Biochemist: This site mixes oily and aromatic side chains with charged ones, so whatever covers it must make up for the water it strips from the polar groups. The target is the antitoxin Xre/MbcA/ParS-like toxin-binding domain-containing protein from Caulobacter henricii, and the binder is a nanobody.

The target sequence is: MRTMSRCMNADLDQAHDAELLLASGRALSGSELASTVQQIADRSGDILGSKEHAYTWLQSHLIPAFGGKTAQQIIAQGWGQAILDYLDELRYGGRG

The starting nanobody is: EVQLVESGGGLVQAGGSLRLSCVASGITSDNNYRAWYRQPPGNERDWVATISPRLIFYADSVKGRFTVSRDNAKNTLYLQMNSLEPEDTATYYCWDLRREIWGQGTLVTVSS

Structural biologist: Every structure and outcome here is computed, and nothing rests on a binding measurement. Numbering is sequential along each chain and follows no antibody scheme. Each step edits the incumbent, the best nanobody so far.

Biochemist: Are arginine in place of Asn32, threonine in place of Ser52, histidine in place of Arg54 and isoleucine in place of Leu55 together expected to increase affinity?

Structural biologist: Yes, an increase is expected, and this becomes the incumbent. The starting nanobody has no reliably modelled position on the target. Now Arg32, in CDR1, forms salt bridges with the target's Asp85 and Glu89. In CDR2, His54 lies against target Trp79 and Gln81 and hydrogen-bonds to Asp85, Ile55 also meets Trp79, and Thr52 grazes target Phe66. Pairing charges while covering an aromatic ring plausibly helps, but this step isolates no single edit.

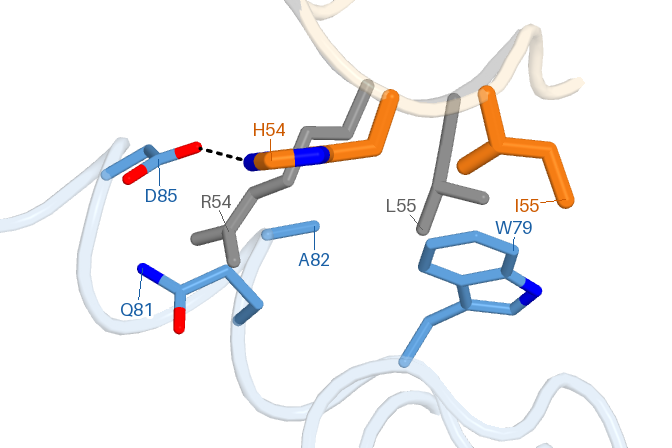
Histidine in place of Arg54 and isoleucine in place of Leu55 near target Trp79, Gln81 and Asp85, with old side chains overlaid in gray, new ones orange and target residues blue. The close-ups each come from a single predicted structure, whose polar contacts are dashed; the description keeps to bonds found in a majority of the models.

Biochemist: If the incumbent acquires lysine in place of Tyr33, arginine in place of Thr50, glycine in place of Leu97 and tyrosine in place of Glu100, which way does binding move?

Structural biologist: Sharply downward, by prediction. In the incumbent, Tyr33 sits among the target's Phe66, Asp85, Tyr86 and Glu89, Thr50 hydrogen-bonds to the backbone of target Ala65, and Leu97 covers target Tyr86 and Glu89. Binder Glu100 is peripheral. The variant cannot be placed with confidence, perhaps because long charged chains and a glycine disrupt that close fit.

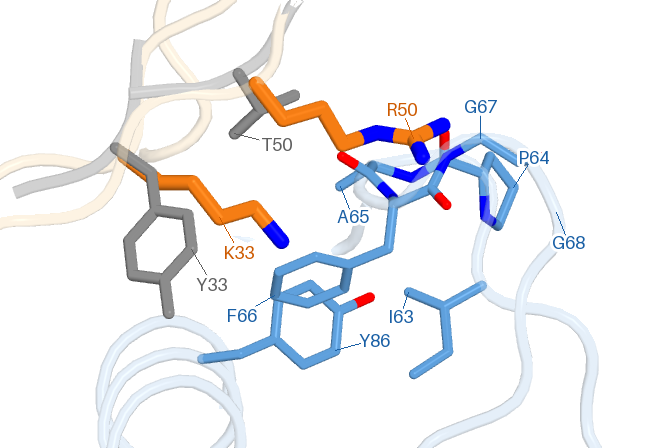
Lysine in place of Tyr33 and arginine in place of Thr50, overlaid near target Ala65, Phe66 and Tyr86.

Biochemist: Is the variant with tyrosine in place of Phe57 an improvement?

Structural biologist: No, it is predicted to be on par, so the incumbent stays. Either ring rests on the target's Phe66 and Ile74, and tyrosine adds a hydrogen bond to target Gln77. Elsewhere, binder Thr50 and Thr52 gain contacts while Tyr33 and His54 lose some, so the changes may cancel.

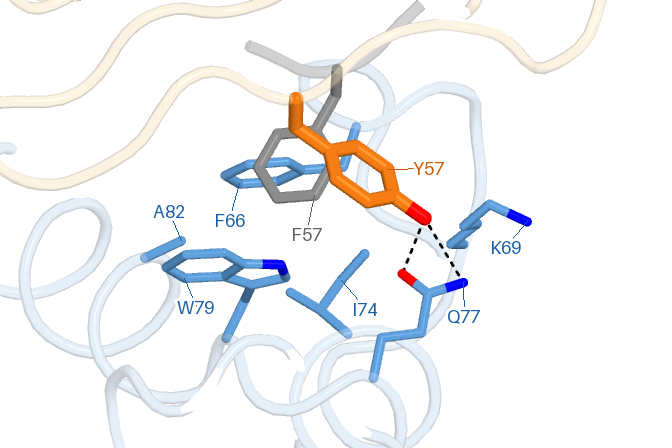
Tyrosine in place of Phe57, with target Phe66, Ile74 and Gln77.

Biochemist: Do glutamate in place of Tyr33, aspartate in place of Thr50, lysine in place of Thr52 and threonine in place of Arg98 hurt or help?

Structural biologist: They are predicted to hurt badly, and no dependable complex emerges. Losing Arg98 removes a salt bridge to the target's Glu89. The other edits put charges near target Ala65 and Phe66, including an acid where Tyr33 meets target Asp85 and Glu89. Repulsion and the cost of burying charge are both plausible causes.

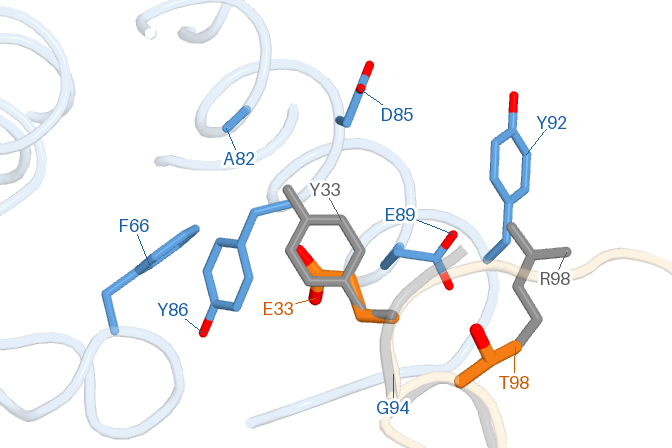
Glutamate in place of Tyr33 and threonine in place of Arg98, overlaid near target Phe66, Asp85 and Glu89.

Biochemist: Should we expect higher affinity from glycine in place of Arg32, leucine in place of Thr50, tyrosine in place of Leu97 and arginine in place of Glu100?

Structural biologist: No, a decrease is expected. The binder gives up the salt bridges of Arg32 and the hydroxyl of Thr50, and must fit a larger ring where Leu97 meets target Tyr86 and Glu89. Its new position is uncertain, and any of the edits could contribute.

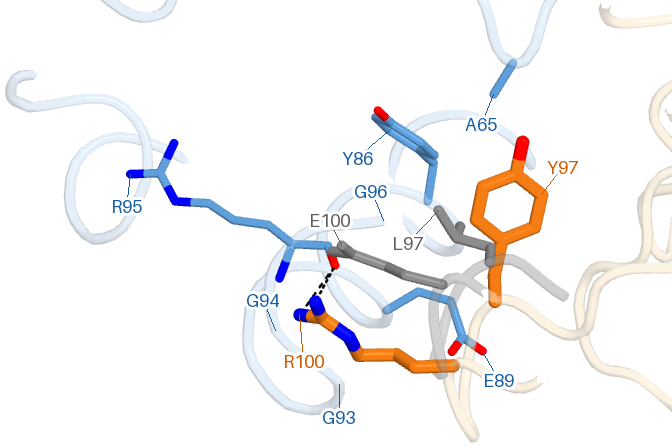
Tyrosine in place of Leu97 and arginine in place of Glu100, with target Tyr86, Glu89 and Arg95.

Biochemist: Suppose the incumbent has leucine in place of Pro53. Where does binding go?

Structural biologist: Downward, the prediction suggests, with no settled binding geometry. Pro53 only brushes the target's Asp85, so its contacts do not explain the loss.

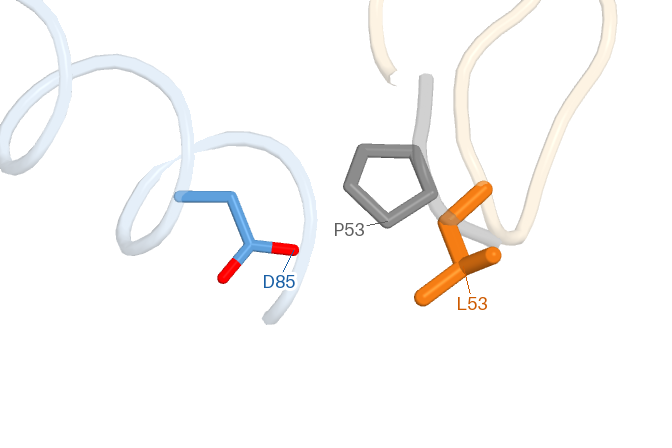
Leucine in place of Pro53, with target Asp85.

Biochemist: Does arginine in place of His54 improve on the incumbent?

Structural biologist: No, predicted binding is level, and histidine stays. Both side chains lie against the target's Trp79 and Gln81, and arginine turns the hydrogen bond with Asp85 into a salt bridge. Either kind of polar partner seems to satisfy that acid.

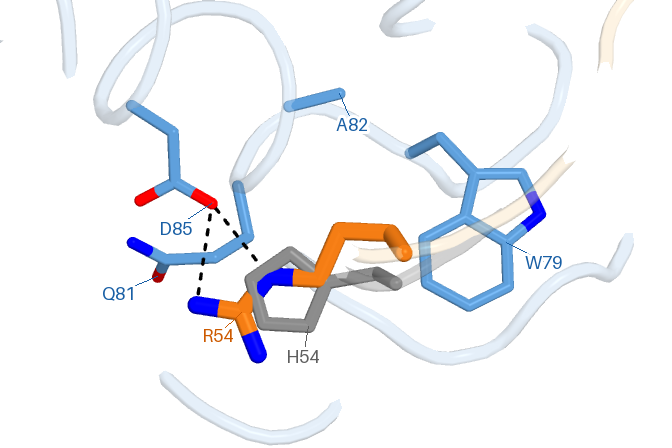
Arginine in place of His54, with target Trp79, Gln81 and Asp85.

Biochemist: Say whether lysine in place of Tyr33, valine in place of His54 and isoleucine in place of Phe57 hurt or help.

Structural biologist: They hurt predicted binding greatly, leaving no trustworthy arrangement. Lysine brings charge beside the target's Phe66, valine lacks histidine's polar ring for target Asp85, and isoleucine reshapes the surface facing target Ile74. Their effects cannot be separated here.

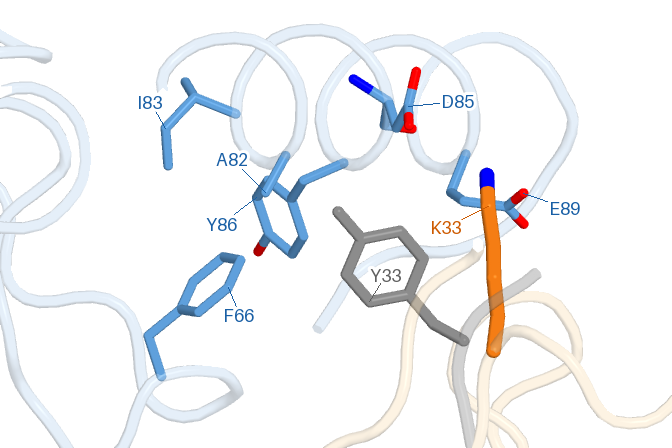
Lysine in place of Tyr33, overlaid near target Phe66, Asp85 and Tyr86.

Biochemist: Is phenylalanine in place of Ile55 expected to raise affinity?

Structural biologist: No, a large decrease is expected. Ile55 rests on the target's Trp79, whereas the variant finds no convincing fit. Both side chains are hydrophobic, so size or shape is the likelier problem.

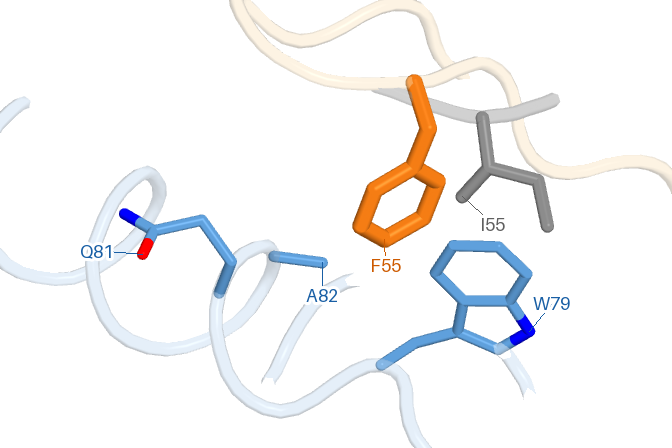
Phenylalanine in place of Ile55, with target Trp79, Gln81 and Ala82.

Biochemist: With leucine in place of Arg32, lysine in place of Leu97 and serine in place of Arg98, which way would binding move?

Structural biologist: Steeply downward in the prediction, with the new contacts unresolved. Both arginines form salt bridges to the target's Glu89, and Leu97 lies over target Tyr86. Removing those bridges while charging a hydrophobic contact probably undermines this end of the interface.

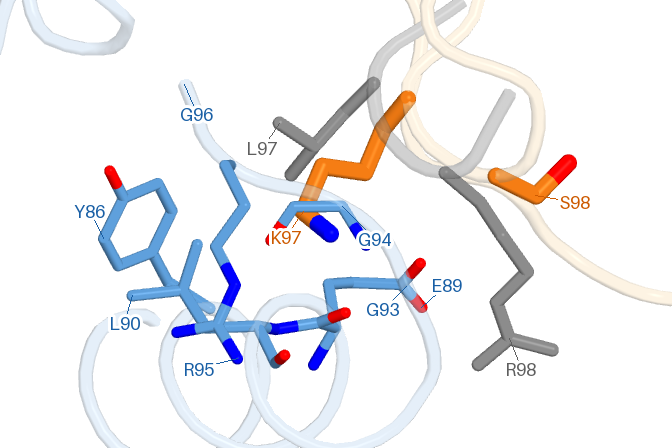
Lysine in place of Leu97 and serine in place of Arg98, overlaid near target Tyr86 and Glu89.

Biochemist: Is asparagine in place of Arg32 an improvement?

Structural biologist: No, it is a predicted setback, and the binder's placement becomes uncertain. Neutral asparagine cannot form salt bridges to the target's Asp85 and Glu89, which suggests that they matter in this incumbent.

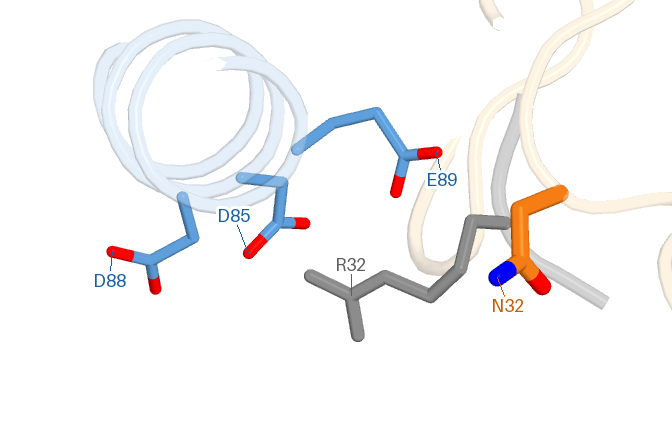
Asparagine in place of Arg32, with target Asp85, Asp88 and Glu89.

Biochemist: Do arginine in place of Asn31, arginine in place of Pro53 and valine in place of Phe57 hurt or help?

Structural biologist: They are predicted to help, and all three enter the incumbent. Val57 meets the target's Trp79, whereas phenylalanine lies on Phe66, Ile74 and Ala82. Binder Thr50 and Thr52 now settle against target Phe66, and binder Trp47 reaches target Lys69, although some other contacts lapse. Position 31 still makes no lasting contact, and position 53 still only skims target Asp85. A reseated CDR2 or extra positive charge near an acidic surface could be responsible.

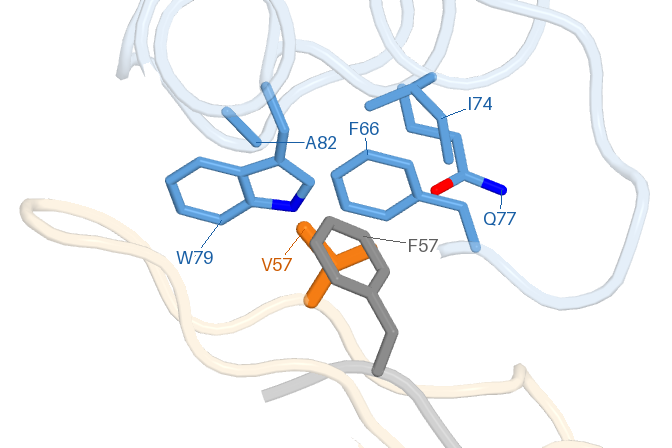
Valine in place of Phe57, with target Phe66, Ile74 and Trp79.

Biochemist: Are aspartate in place of Ala35, tyrosine in place of Thr52 and phenylalanine in place of His54 expected to increase affinity?

Structural biologist: No, a large drop is expected, with no clear bound structure. Thr52 and His54 both hydrogen-bond to the target's Asp85, and Thr52 nestles against target Phe66 and Ala82. The larger rings may disrupt this arrangement, while aspartate adds a charge where Ala35 lightly meets target Ala65.

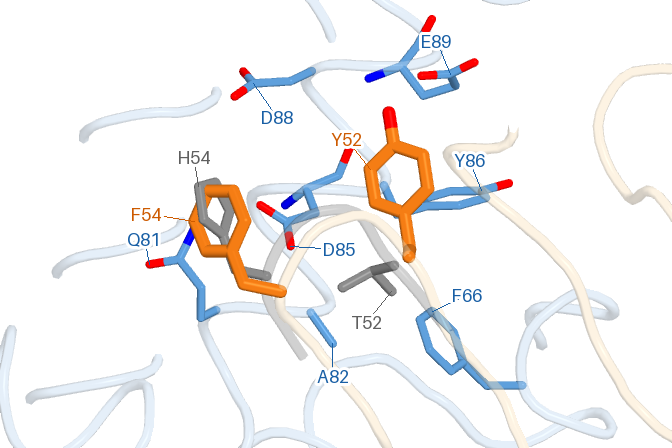
Tyrosine in place of Thr52 and phenylalanine in place of His54, overlaid near target Phe66, Gln81 and Asp85.

Biochemist: If the present incumbent takes phenylalanine in place of Ile55, where does binding move?

Structural biologist: Downward, according to the prediction. The ring keeps isoleucine's contacts with the target's Trp79, Gln81 and Ala82 and adds Ala23 and Asp85, but binder His54 loses its contact with Gln81. The extra bulk may touch more surface at a neighbour's expense.

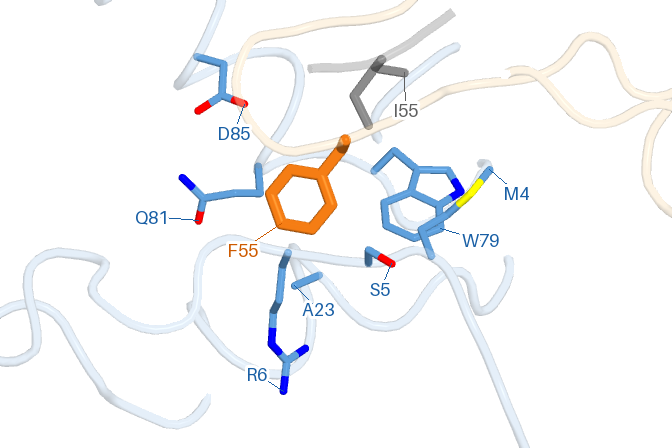
Phenylalanine in place of Ile55, with target Ala23, Trp79, Gln81 and Asp85.

Biochemist: Is the variant with valine in place of Tyr33 an improvement?

Structural biologist: Yes, a large predicted improvement, and it becomes the incumbent. Tyrosine presses on the target's Asp85 and Tyr86 and hydrogen-bonds to the backbone of Ala82 and Tyr86. Valine trades all that for contact with target Glu89, which binder Leu97 also regains. The contacts alone hardly explain such a gain. Perhaps a compact, uncharged side chain lets the surrounding interface sit more comfortably against the helix.

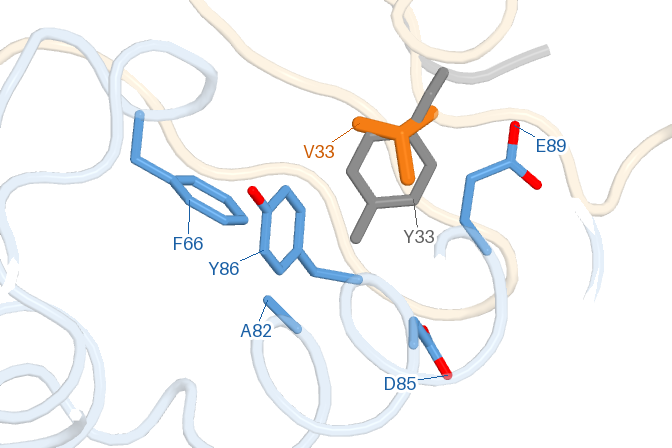
Valine in place of Tyr33, with target Ala82, Asp85, Tyr86 and Glu89.

Biochemist: Does leucine in place of Arg31 hurt or help?

Structural biologist: Neither, as modelled, so arginine stays. In this incumbent Arg31 leans on the target's Tyr92, while leucine finds no stable partner. That contact appears dispensable.

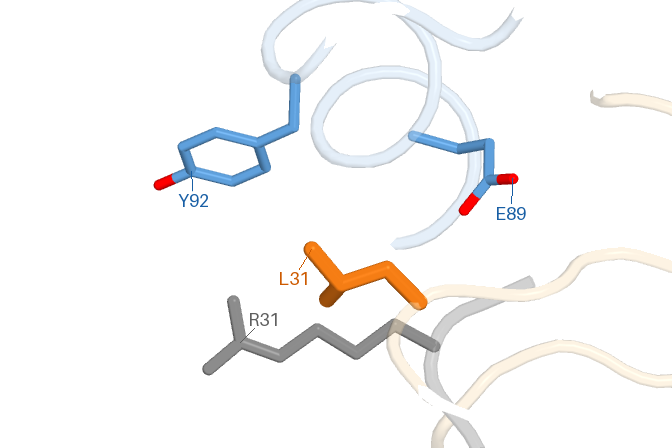
Leucine in place of Arg31, with target Glu89 and Tyr92.

Biochemist: Is affinity expected to rise with serine in place of Arg32, leucine in place of Arg34, serine in place of Ile55 and tyrosine in place of Arg99?

Structural biologist: No, essentially no change is expected, and the incumbent stands. Arg32 by now only grazes the target's Glu89, as does serine, and binder positions 34 and 99 have no persistent contact either way. Ser55 keeps target Trp79 and Ala82 but loses Ala23 and Gln81, possibly compensating with a hydrogen bond to the Ala82 backbone.

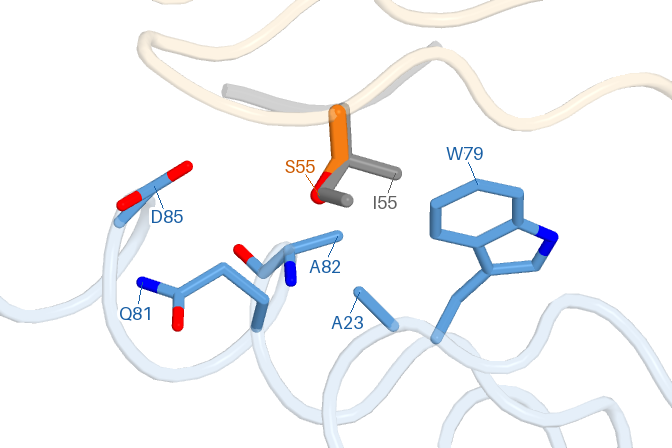
Serine in place of Ile55, with target Ala23, Trp79, Gln81 and Ala82.

Biochemist: Which design comes out best overall?

Structural biologist: The one carrying Arg31, Arg32, Val33, Thr52, Arg53, His54, Ile55 and Val57. It is predicted to bind far better than the start, with a confidently modelled interface.

Its sequence is: EVQLVESGGGLVQAGGSLRLSCVASGITSDRRVRAWYRQPPGNERDWVATITRHIIVYADSVKGRFTVSRDNAKNTLYLQMNSLEPEDTATYYCWDLRREIWGQGTLVTVSS

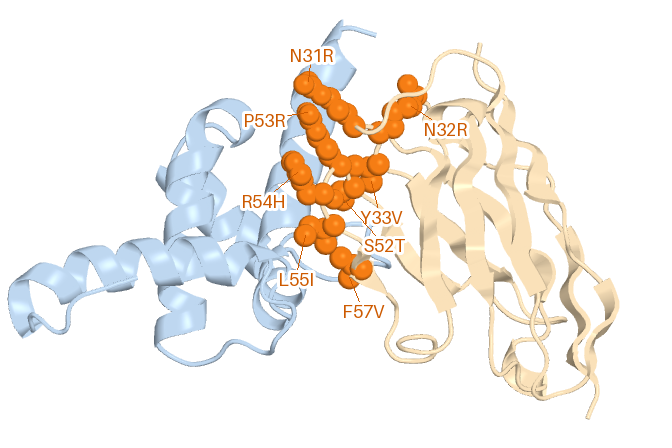
The whole final complex, with the target pale blue, the binder pale orange and side chains that differ from the start as orange spheres.

Biochemist: So what does this target want from a binder?

Structural biologist: The predictions favor polar partners for its acids: binder Thr52 and His54 for target Asp85, and binder Arg98 for target Glu89. Arginine also serves at position 54 where tried, while binder Arg32 seems to matter only as long as it forms salt bridges.

Around these, they favor modest aliphatic side chains: Val33 against target Glu89, Ile55 and Val57 around target Trp79, and Leu97 on target Tyr86. Val33 has the clearest support, since its gain comes from a single edit. The binder's Tyr37, Trp47, Thr50 and Trp95 hold the target loop from Pro64 to Lys69, though none is tested alone.

They disfavor tyrosine at binder position 33 relative to valine, leucine at 53, and phenylalanine at 55, where even serine is tolerated alongside other edits. Charges at 33, 50, 52 or 97, large rings at 52 and 54, and loss of Arg98 also look risky, although that evidence comes only from combined edits.